Engineer: A tyrosine in a target loop sits among a cluster of binder side chains at this site. The target is a WYL domain-containing protein from Spirosoma, and the binder is a nanobody, numbered sequentially rather than by an antibody scheme.

The target sequence is: MNTTQPDSVWSIIDSAITTQRVIQIKQNKSWRTLEPYQFGFPKEGRKQLTIYGYYLDIVPDADTPSRWQLVELENVEEIELTNYWFQPRADYTGQTDLMQTIFCQLTAQKKRRKKRLNKPDIIPYSPN

The starting nanobody is: DVQLQESGGGSVQAGGSLTLSCTASGLTSNYYDMGWYRQAPGKERELIATIIRRGIILYKDSVQGRFIITRDNTGDNTKSTVTLQMNRLKPEDTAVYYCNTFHARTGEDTWGQGTRVTVSS

The predicted pose of the binder on its target:
């Protein structure tokens, strides 16, 4: 029985990028919190739906020196929009060198969005 | 009903440190985000630091690395204390700081009375 439908994952990611909301994703029994910037297929590797995003809850190390990551959307168990907005990171310039096909992306150069604290919607918690 | 007790604050010279504390009681679950917002005269209230579900900490970019938020809950999740350690304070940090609880599932929102922080140059 499917616990997460592909259309709902796509819709949540699209909404998060367009409204600049922080998301939480559960994969391989682990939760990660990130700012999503681009959604599509990567330029290199397998053709897998992928987020280019900024992790908020990892510590960079020798194997993962950056919080900027290509997050493959394989085995997504749960995904949630949070009530928190973000402004694009200063080092985000709209770079697309890692993505081949982009279905949705945050536009760094067109408009500066005012950082606001809004609590517009509560994403329903889906218990087991 | 959620009740908030705030403490800390005051005046300090630039480069100094202050610690704010907020204890929430009457919590009914572990779904409360807790944190700090601030408002300077003539400006909108803005998020400074909050601890959200799964223990994730969100900081306003300009305070990240200078401010440290921590949270300690009672075992039955009816009380929670958040502490904001503010280091290397700048005059731009001058504001009224508000403790907030936010129930992530119901949208229930509770605000503290506000604590003045003044940083002189």
């Amino acid at each position: 029985m499917n616990t997460t439908q592909p259309d709902s994952v796509w819709s949540i990611i699209d909404s998060a990028i367009t409204t600049q909301r922080v998301i939480q994703i559960k994969q391989n029994k682990s939760w990660r919190t990130l700012e999503p910037y681009q959604f599509g297929f990567p330029k290199e590797g397998r053709k897998q739906l992928t987020i280019y995003g900024y992790y908020l809850d990892i510590v960079p190390d020798a194997d993962t020196p950056s919080r900027w990551q290509l997050v493959e959307l394989e085995n997504v168990e749960e995904i949630e929009l949070t009530n928190y907005w973000f402004q694009p990171r200063a080092d985000y310039t709209g770079q697309t060198d890692l993505m081949q096909t982009i279905f949705c992306q945050l536009t760094a150069q067109k408009k500066r969005r005012k950082k606001r604290l809004n609590k517009p919607d509560i994403i329903p918690y889906s218990p087991n | 009903d959620v009740q908030l007790q705030e403490s800390g604050g005051g005046s300090v010279q630039a480069g100094g440190s202050l610690t704010l504390s907020c204890t929430a009681s009457g919590l009914t679950s572990n779904y409360y985000d807790m944190g700090w917002y601030r408002q300077a005269p003539g400006k909108e209230r803005e998020l400074i630091a909050t601890i959200i579900r799964r223990g994730i900490i969100l900081y306003k970019d300009s305070v990240q690395g200078r401010f440290i938020i921590t949270r300690d809950n009672t075992g039955d999740n009816t009380k929670s204390t958040v502490t904001l350690q503010m280091n290397r304070l700048k005059p731009e940090d001058t504001a009224v700081y508000y403790c907030n609880t936010f129930h992530a599932r119901t949208g229930e929102d509770t605000w503290g009375q506000g604590t003045r922080v003044t940083v002189s140059s």

How do they meet?

Analyst: Every structure and binding effect here is computed, and none is measured. That tyrosine is target Y84. Binder D33 hydrogen-bonds to it, while L47, T50, I52 and L58 lie against it. In the binder's CDR2 loop, R53 and R54 form salt bridges with target E80, and I56 rests on target T33 and D57. Framework D61 pairs with target R89. In CDR3, F102 contacts target N83 and K119, and D109 pairs with that lysine.

Engineer: The first round is Y31F, in the binder's CDR1. What happens?

Analyst: Predicted binding stays about the same, so the starting design stands. The swap removes a hydroxyl from the ring. Although the pose shifts, neither residue keeps a stable contact with the target, which probably explains the indifference.

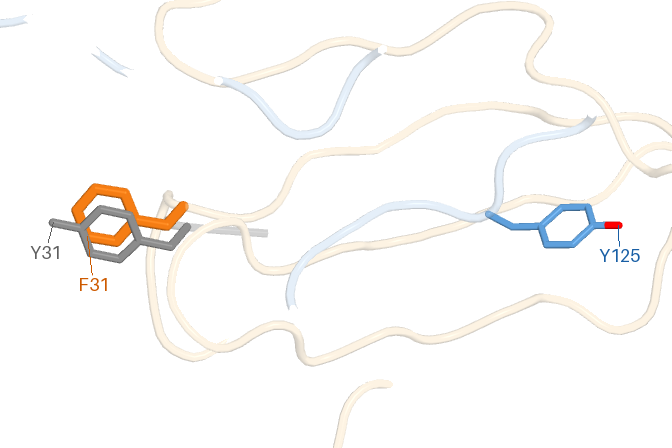
Y31F is shown with target Y125, with the old side chain in gray, the new one in orange and target residues in blue. In every panel, a dashed line is a polar contact in that particular model; the text counts only contacts that most of the models share.

Engineer: What about I56T with L58I, both in CDR2?

Analyst: The modelled interface improves greatly, making this the best design so far. Threonine is branched like isoleucine but carries a hydroxyl, and T56 hydrogen-bonds to target T33 where I56 offered only packing. I58 stays against target Y84. Position 56 loses touch with target D57, and binder L47 with Y84. The new hydrogen bond is a plausible cause, but this round cannot separate the swaps. Both carry forward.

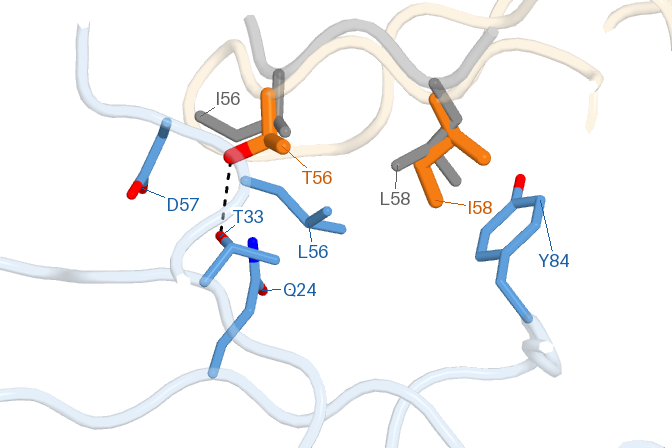
I56T and L58I are shown with target T33, D57 and Y84.

Engineer: How does G107A, in CDR3, compare with that design?

Analyst: It makes little predicted difference and is not kept. G107 only grazes target Y125. With the added methyl group, the pose shifts and A107 finds no lasting contact, so this position appears peripheral.

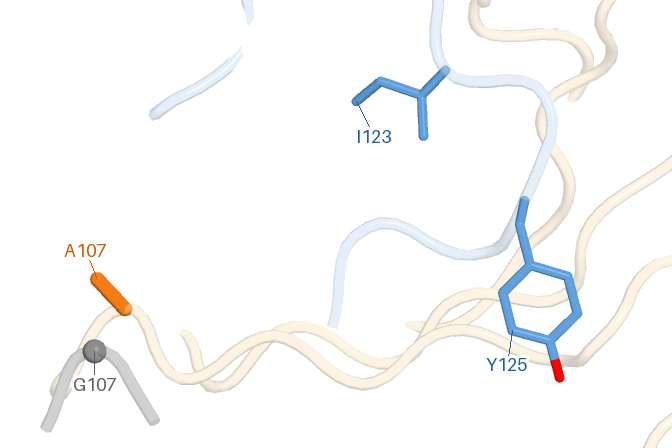
G107A is shown with target I123 and Y125.

Engineer: And T56Y in CDR2, together with A104F in CDR3?

Analyst: The pair is predicted to weaken binding sharply. No reliable pose emerges, so the new contacts are unknown. A104 had no regular partner, whereas T56 hydrogen-bonded to target T33. Tyrosine also has a hydroxyl, but its bulky ring may put it in an unsuitable place. Neither swap is isolated here.

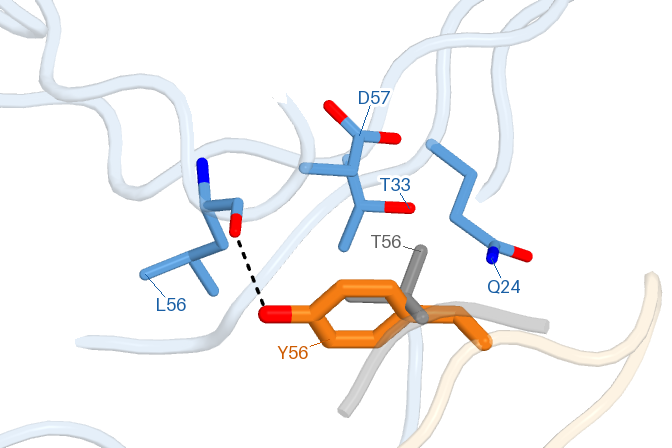
T56Y is shown with target T33, L56 and D57.

Engineer: What does D33Q do in CDR1?

Analyst: The modelled interface deteriorates badly. D33 both touched and hydrogen-bonded to target Y84. In a different pose, the longer, neutral glutamine bonds to the backbone of target L81 and N83 and leans on T82. Those new bonds apparently cannot replace the original arrangement around Y84.

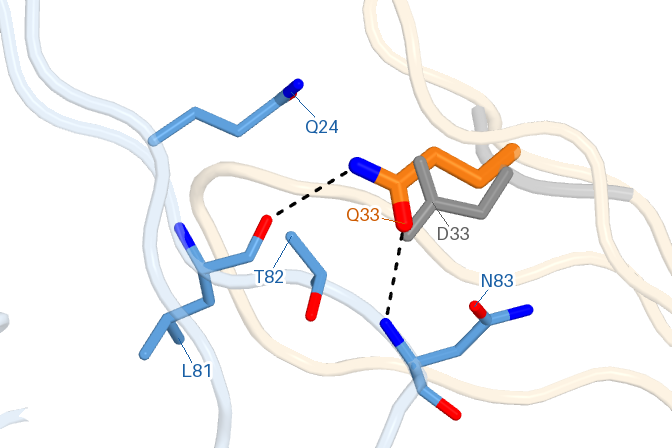
D33Q is shown with target L81, T82 and N83, with the old binder overlaid on the new pose.

Engineer: Suppose CDR3 takes F102Y and A104F together?

Analyst: That is predicted to strengthen binding, and both swaps join the best design so far. F102 lay against target N83 and K119. Y102 keeps the K119 contact and hydrogen-bonds to N83, whose amide suits a polar partner. As the pose shifts, binder L47 returns to target Y84 and binder D61 settles against target R89. F104, like the alanine before it, has no consistent contact, so Y102 is the likelier contributor, though that is an inference.

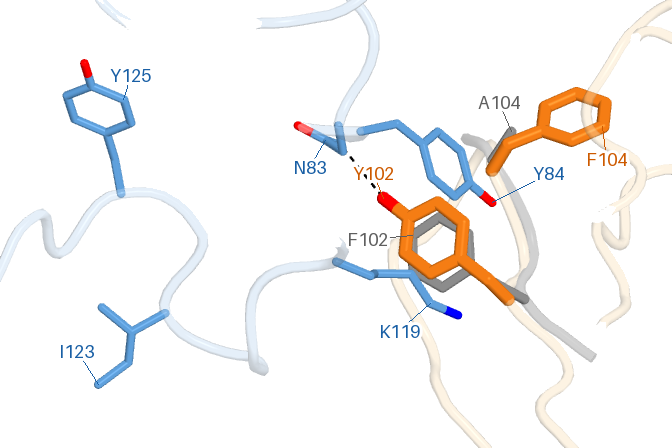
F102Y and A104F are shown with target N83, Y84 and K119.

Engineer: What comes of R53F in CDR2?

Analyst: Predicted binding becomes far weaker. R53 made a salt bridge with target E80 and a hydrogen bond from its backbone to target Q24. F53 holds neither, and the shifted pose also loses binder D61's packing against target R89 and binder Y102's bond to target N83. An uncharged ring seems a poor substitute beside an acidic residue.

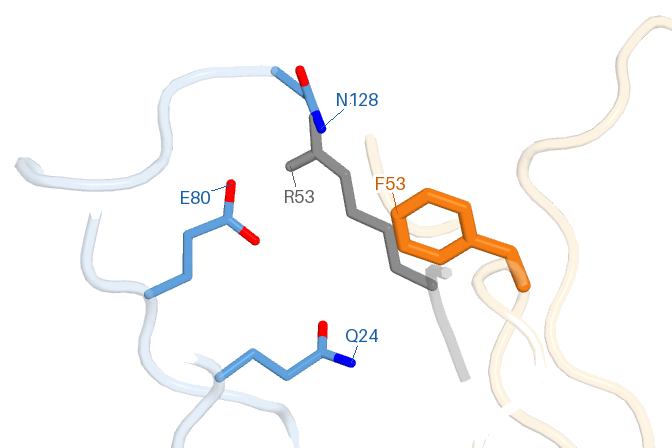
R53F is shown with target Q24 and E80.

Engineer: What if T56I and I58L restore the starting residues at those CDR2 positions?

Analyst: The modelled interface deteriorates markedly. In the best design so far, T56 now hydrogen-bonds to target T33 and D57 and also touches target L56. I56 still meets T33 and D57, but its side chain cannot hydrogen-bond. L58 contacts target L56 as well as Y84 in the shifted pose. The missing hydroxyl is the natural suspect, although the swaps again come together.

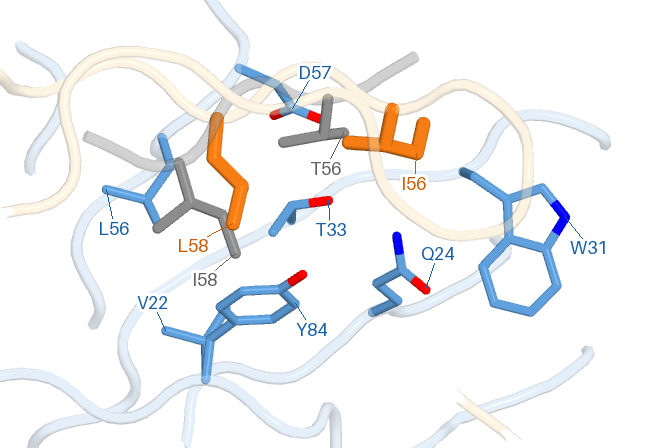
T56I and I58L are shown with target T33, L56, D57 and Y84.

Engineer: D109K reverses a charge in CDR3. How does it fare?

Analyst: The modelled interface improves, and K109 is carried into the best design so far. D109 had a salt bridge with target K119, whereas K109 has no persistent partner after the pose shifts. These contacts do not explain the gain, but they suggest that this salt bridge is dispensable.

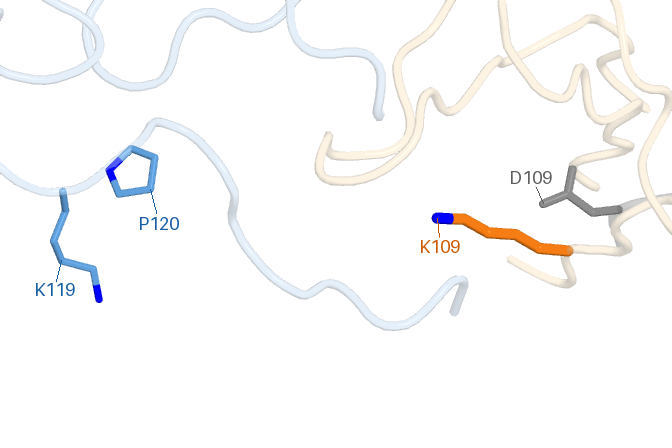
D109K is shown with target K119 and P120.

Engineer: What is the effect of T56P in CDR2?

Analyst: Binding is predicted to weaken severely, and the binder cannot be placed with confidence. Proline lacks the hydroxyl that suits target T33 and D57. It also removes a backbone hydrogen-bond donor and constrains the loop, and any of these changes could contribute.

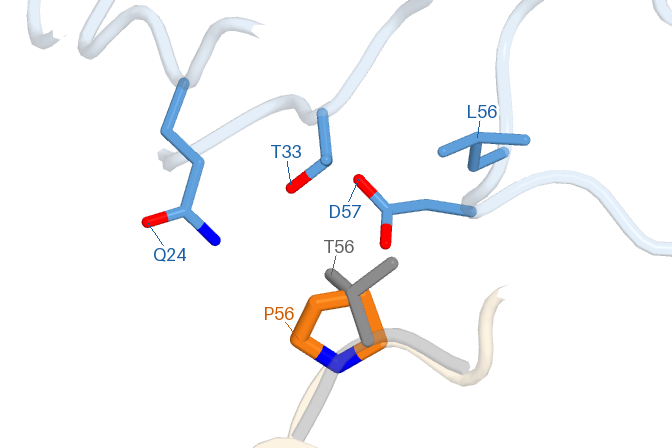
T56P is shown with target T33, L56 and D57, with the variant overlaid on the earlier design's pose.

Engineer: And R54F, in the same loop?

Analyst: It brings a large deterioration in the modelled interface. R54 lay against target W31, hydrogen-bonded to Q24 and paired with E80. F54 touches Q24 and W31 but supplies neither polar interaction. The pose shifts, adding some contacts elsewhere while loosening the hold of binder Y59 and D61 on target R89 and A90. Covering W31 appears insufficient without arginine's charge and hydrogen bonding.

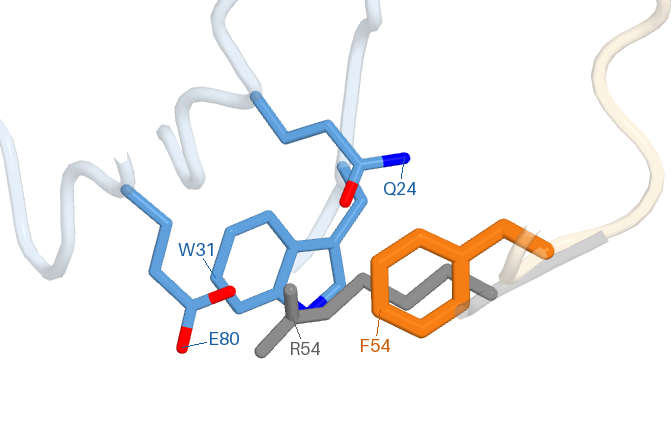
R54F is shown with target Q24, W31 and E80.

Engineer: How about I52Q with I57V, also in CDR2?

Analyst: Together they are predicted to weaken binding greatly, leaving no dependable pose. I52 sat against target Y84, while binder I57 only brushed target L56. Putting a polar amide in place of a hydrophobic contact with Y84 may be the larger problem, but the shorter valine could matter too.

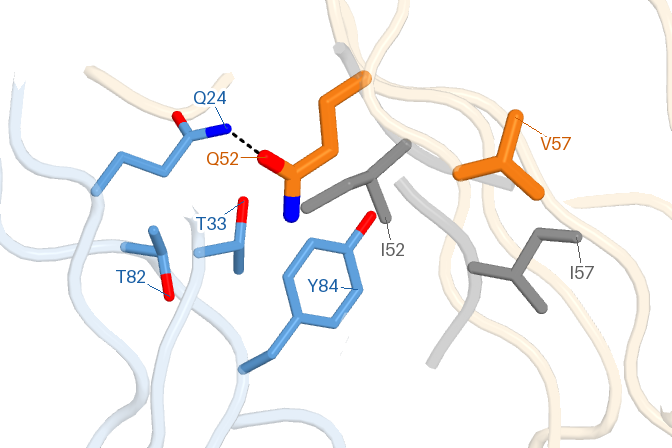
I52Q and I57V are shown with target T33, T82 and Y84.

Engineer: What does Y102W do in CDR3?

Analyst: The modelled interface gets much worse. Y102 touched target N83 and hydrogen-bonded to it. The larger tryptophan spreads across target N83, Y84 and I123 without that bond. The pose shifts, and binder T56 loses target L56, while binder Y59 and D61 lose contacts with target R89. Tyrosine's size and hydroxyl seem to fit better than extra ring surface.

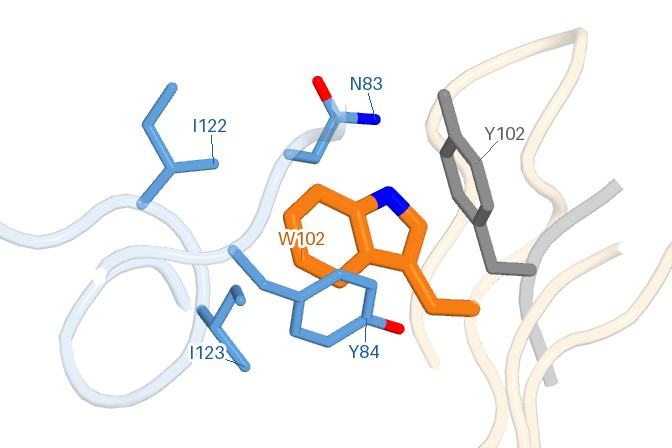
Y102W is shown with target N83, Y84 and I123.

Engineer: And a round combining R53E in CDR2 with Y102F in CDR3?

Analyst: Predicted binding falls steeply. E53 keeps its backbone bond to target Q24, but places a negative charge beside target E80, where arginine formed a salt bridge. F102 still touches target N83 without hydrogen-bonding to it, and some contacts with target L56 and R89 disappear. Both swaps plausibly hurt, in unknown proportions.

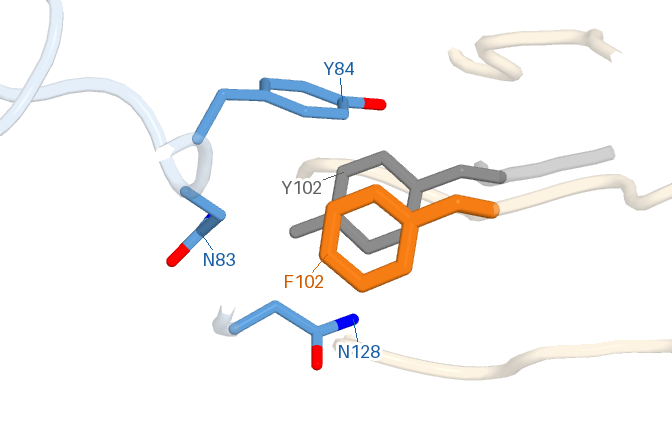
Y102F is shown with target N83 and Y84.

Engineer: What happens with I58L alone in CDR2?

Analyst: The modelled interface is about as good as before, so I58 stays. Either side chain lies against target Y84. With leucine, the pose shifts to gain contacts with target Y125 and P127 while giving up others, including binder T50's with Y84. This tolerance suggests that position 56 drove the large effects when 56 and 58 changed together.

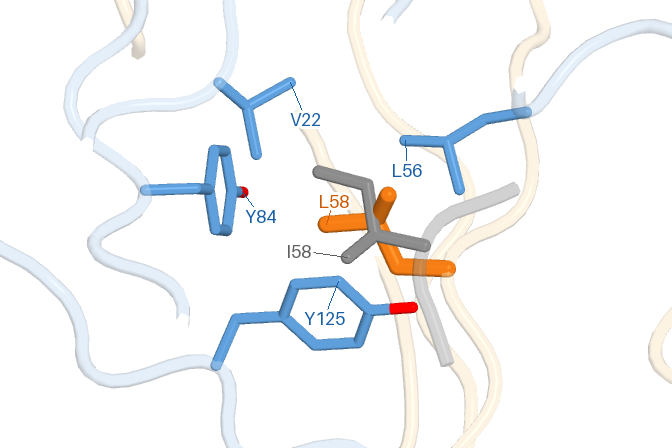
I58L is shown with target L56, Y84 and Y125.

Engineer: What if I58L comes with R53Y, in the same loop?

Analyst: That combination is predicted to weaken binding substantially. Y53 merely skims target Q24 and E80, losing arginine's bonds, while L58 remains on target Y84. The shifted pose brings binder F104 against E80 but sheds contacts with target R89 and A90. Since I58L alone changes little, losing R53 is the probable cause.

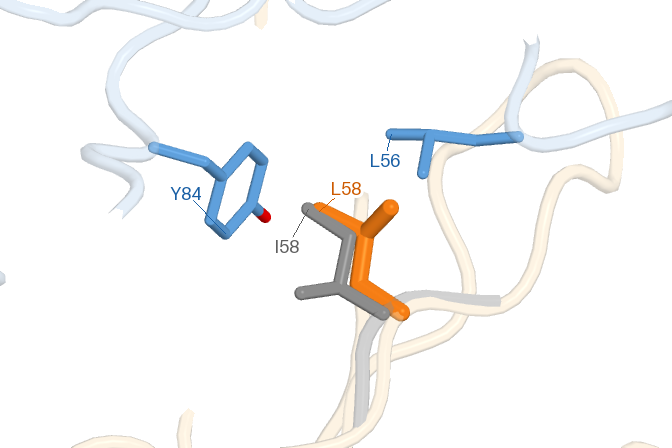
I58L is shown with target L56 and Y84, with the old binder overlaid on the new pose.

Engineer: How do R54F and I57W fare together in CDR2?

Analyst: The modelled interface deteriorates heavily, with no trustworthy pose to inspect. R54F is already unfavorable alone, where it gives up the bonds to target Q24 and E80. A bulky tryptophan at binder position 57, where isoleucine hardly reached target L56, does not rescue it. Its own effect is unknown.

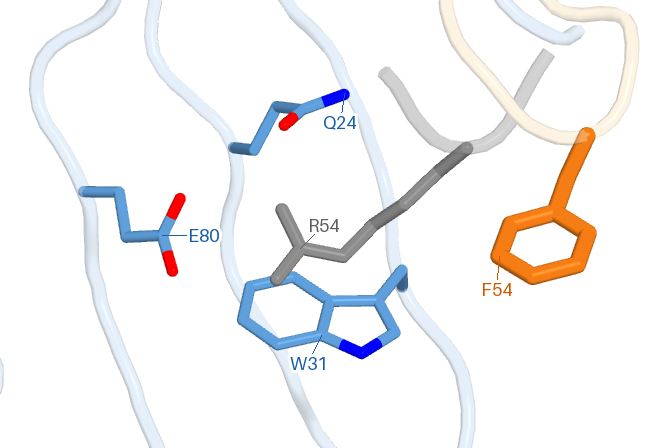
R54F is shown with target Q24, W31 and E80, with the variant overlaid on the earlier design's pose.

Engineer: Which design is best overall?

Analyst: The one carrying I56T, L58I, F102Y, A104F and D109K. It is predicted to bind far better than the start, and its interface is modelled with confidence.

Its sequence is: DVQLQESGGGSVQAGGSLTLSCTASGLTSNYYDMGWYRQAPGKERELIATIIRRGTIIYKDSVQGRFIITRDNTGDNTKSTVTLQMNRLKPEDTAVYYCNTYHFRTGEKTWGQGTRVTVSS

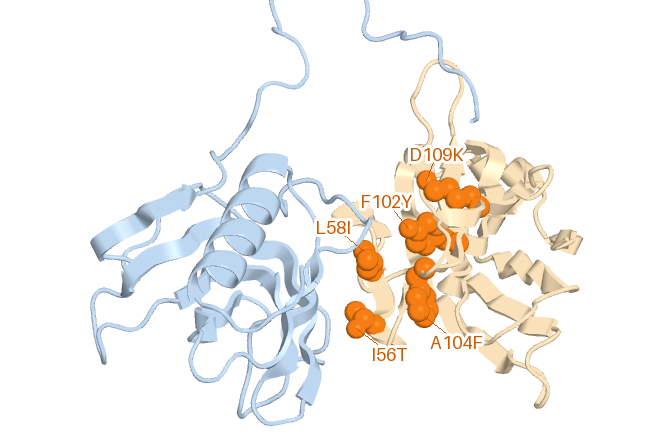
The whole final complex is shown with the target in pale blue, the binder in pale orange and side chains that differ from the start as orange spheres.

Engineer: So what does this target want from a binder?

Analyst: The predictions favor surrounding target Y84, with a hydrogen-bonding aspartate at binder position 33 and packing from L47, T50, I52 and either isoleucine or leucine at 58. They favor arginines at 53 and 54 facing target E80 and Q24, with R54 also covering target W31. Binder position 56 suits a small, hydroxyl-bearing threonine that bonds to target T33 and D57, and 102 suits a tyrosine that bonds to target N83. Binder Y59 and D61 hold the target's R89 region, though neither is swapped directly.

The predictions disfavor aromatic replacements for either arginine, glutamine at 33, proline at 56 and tryptophan at 102. Paired swaps also argue, less directly, against an acid at 53, glutamine at 52, and isoleucine or tyrosine at 56. Positions 31 and 107 tolerate the small changes tried. Salt bridges are best judged individually: the predictions favor keeping those to target E80, yet prefer lysine at binder 109 to the aspartate that pairs with target K119.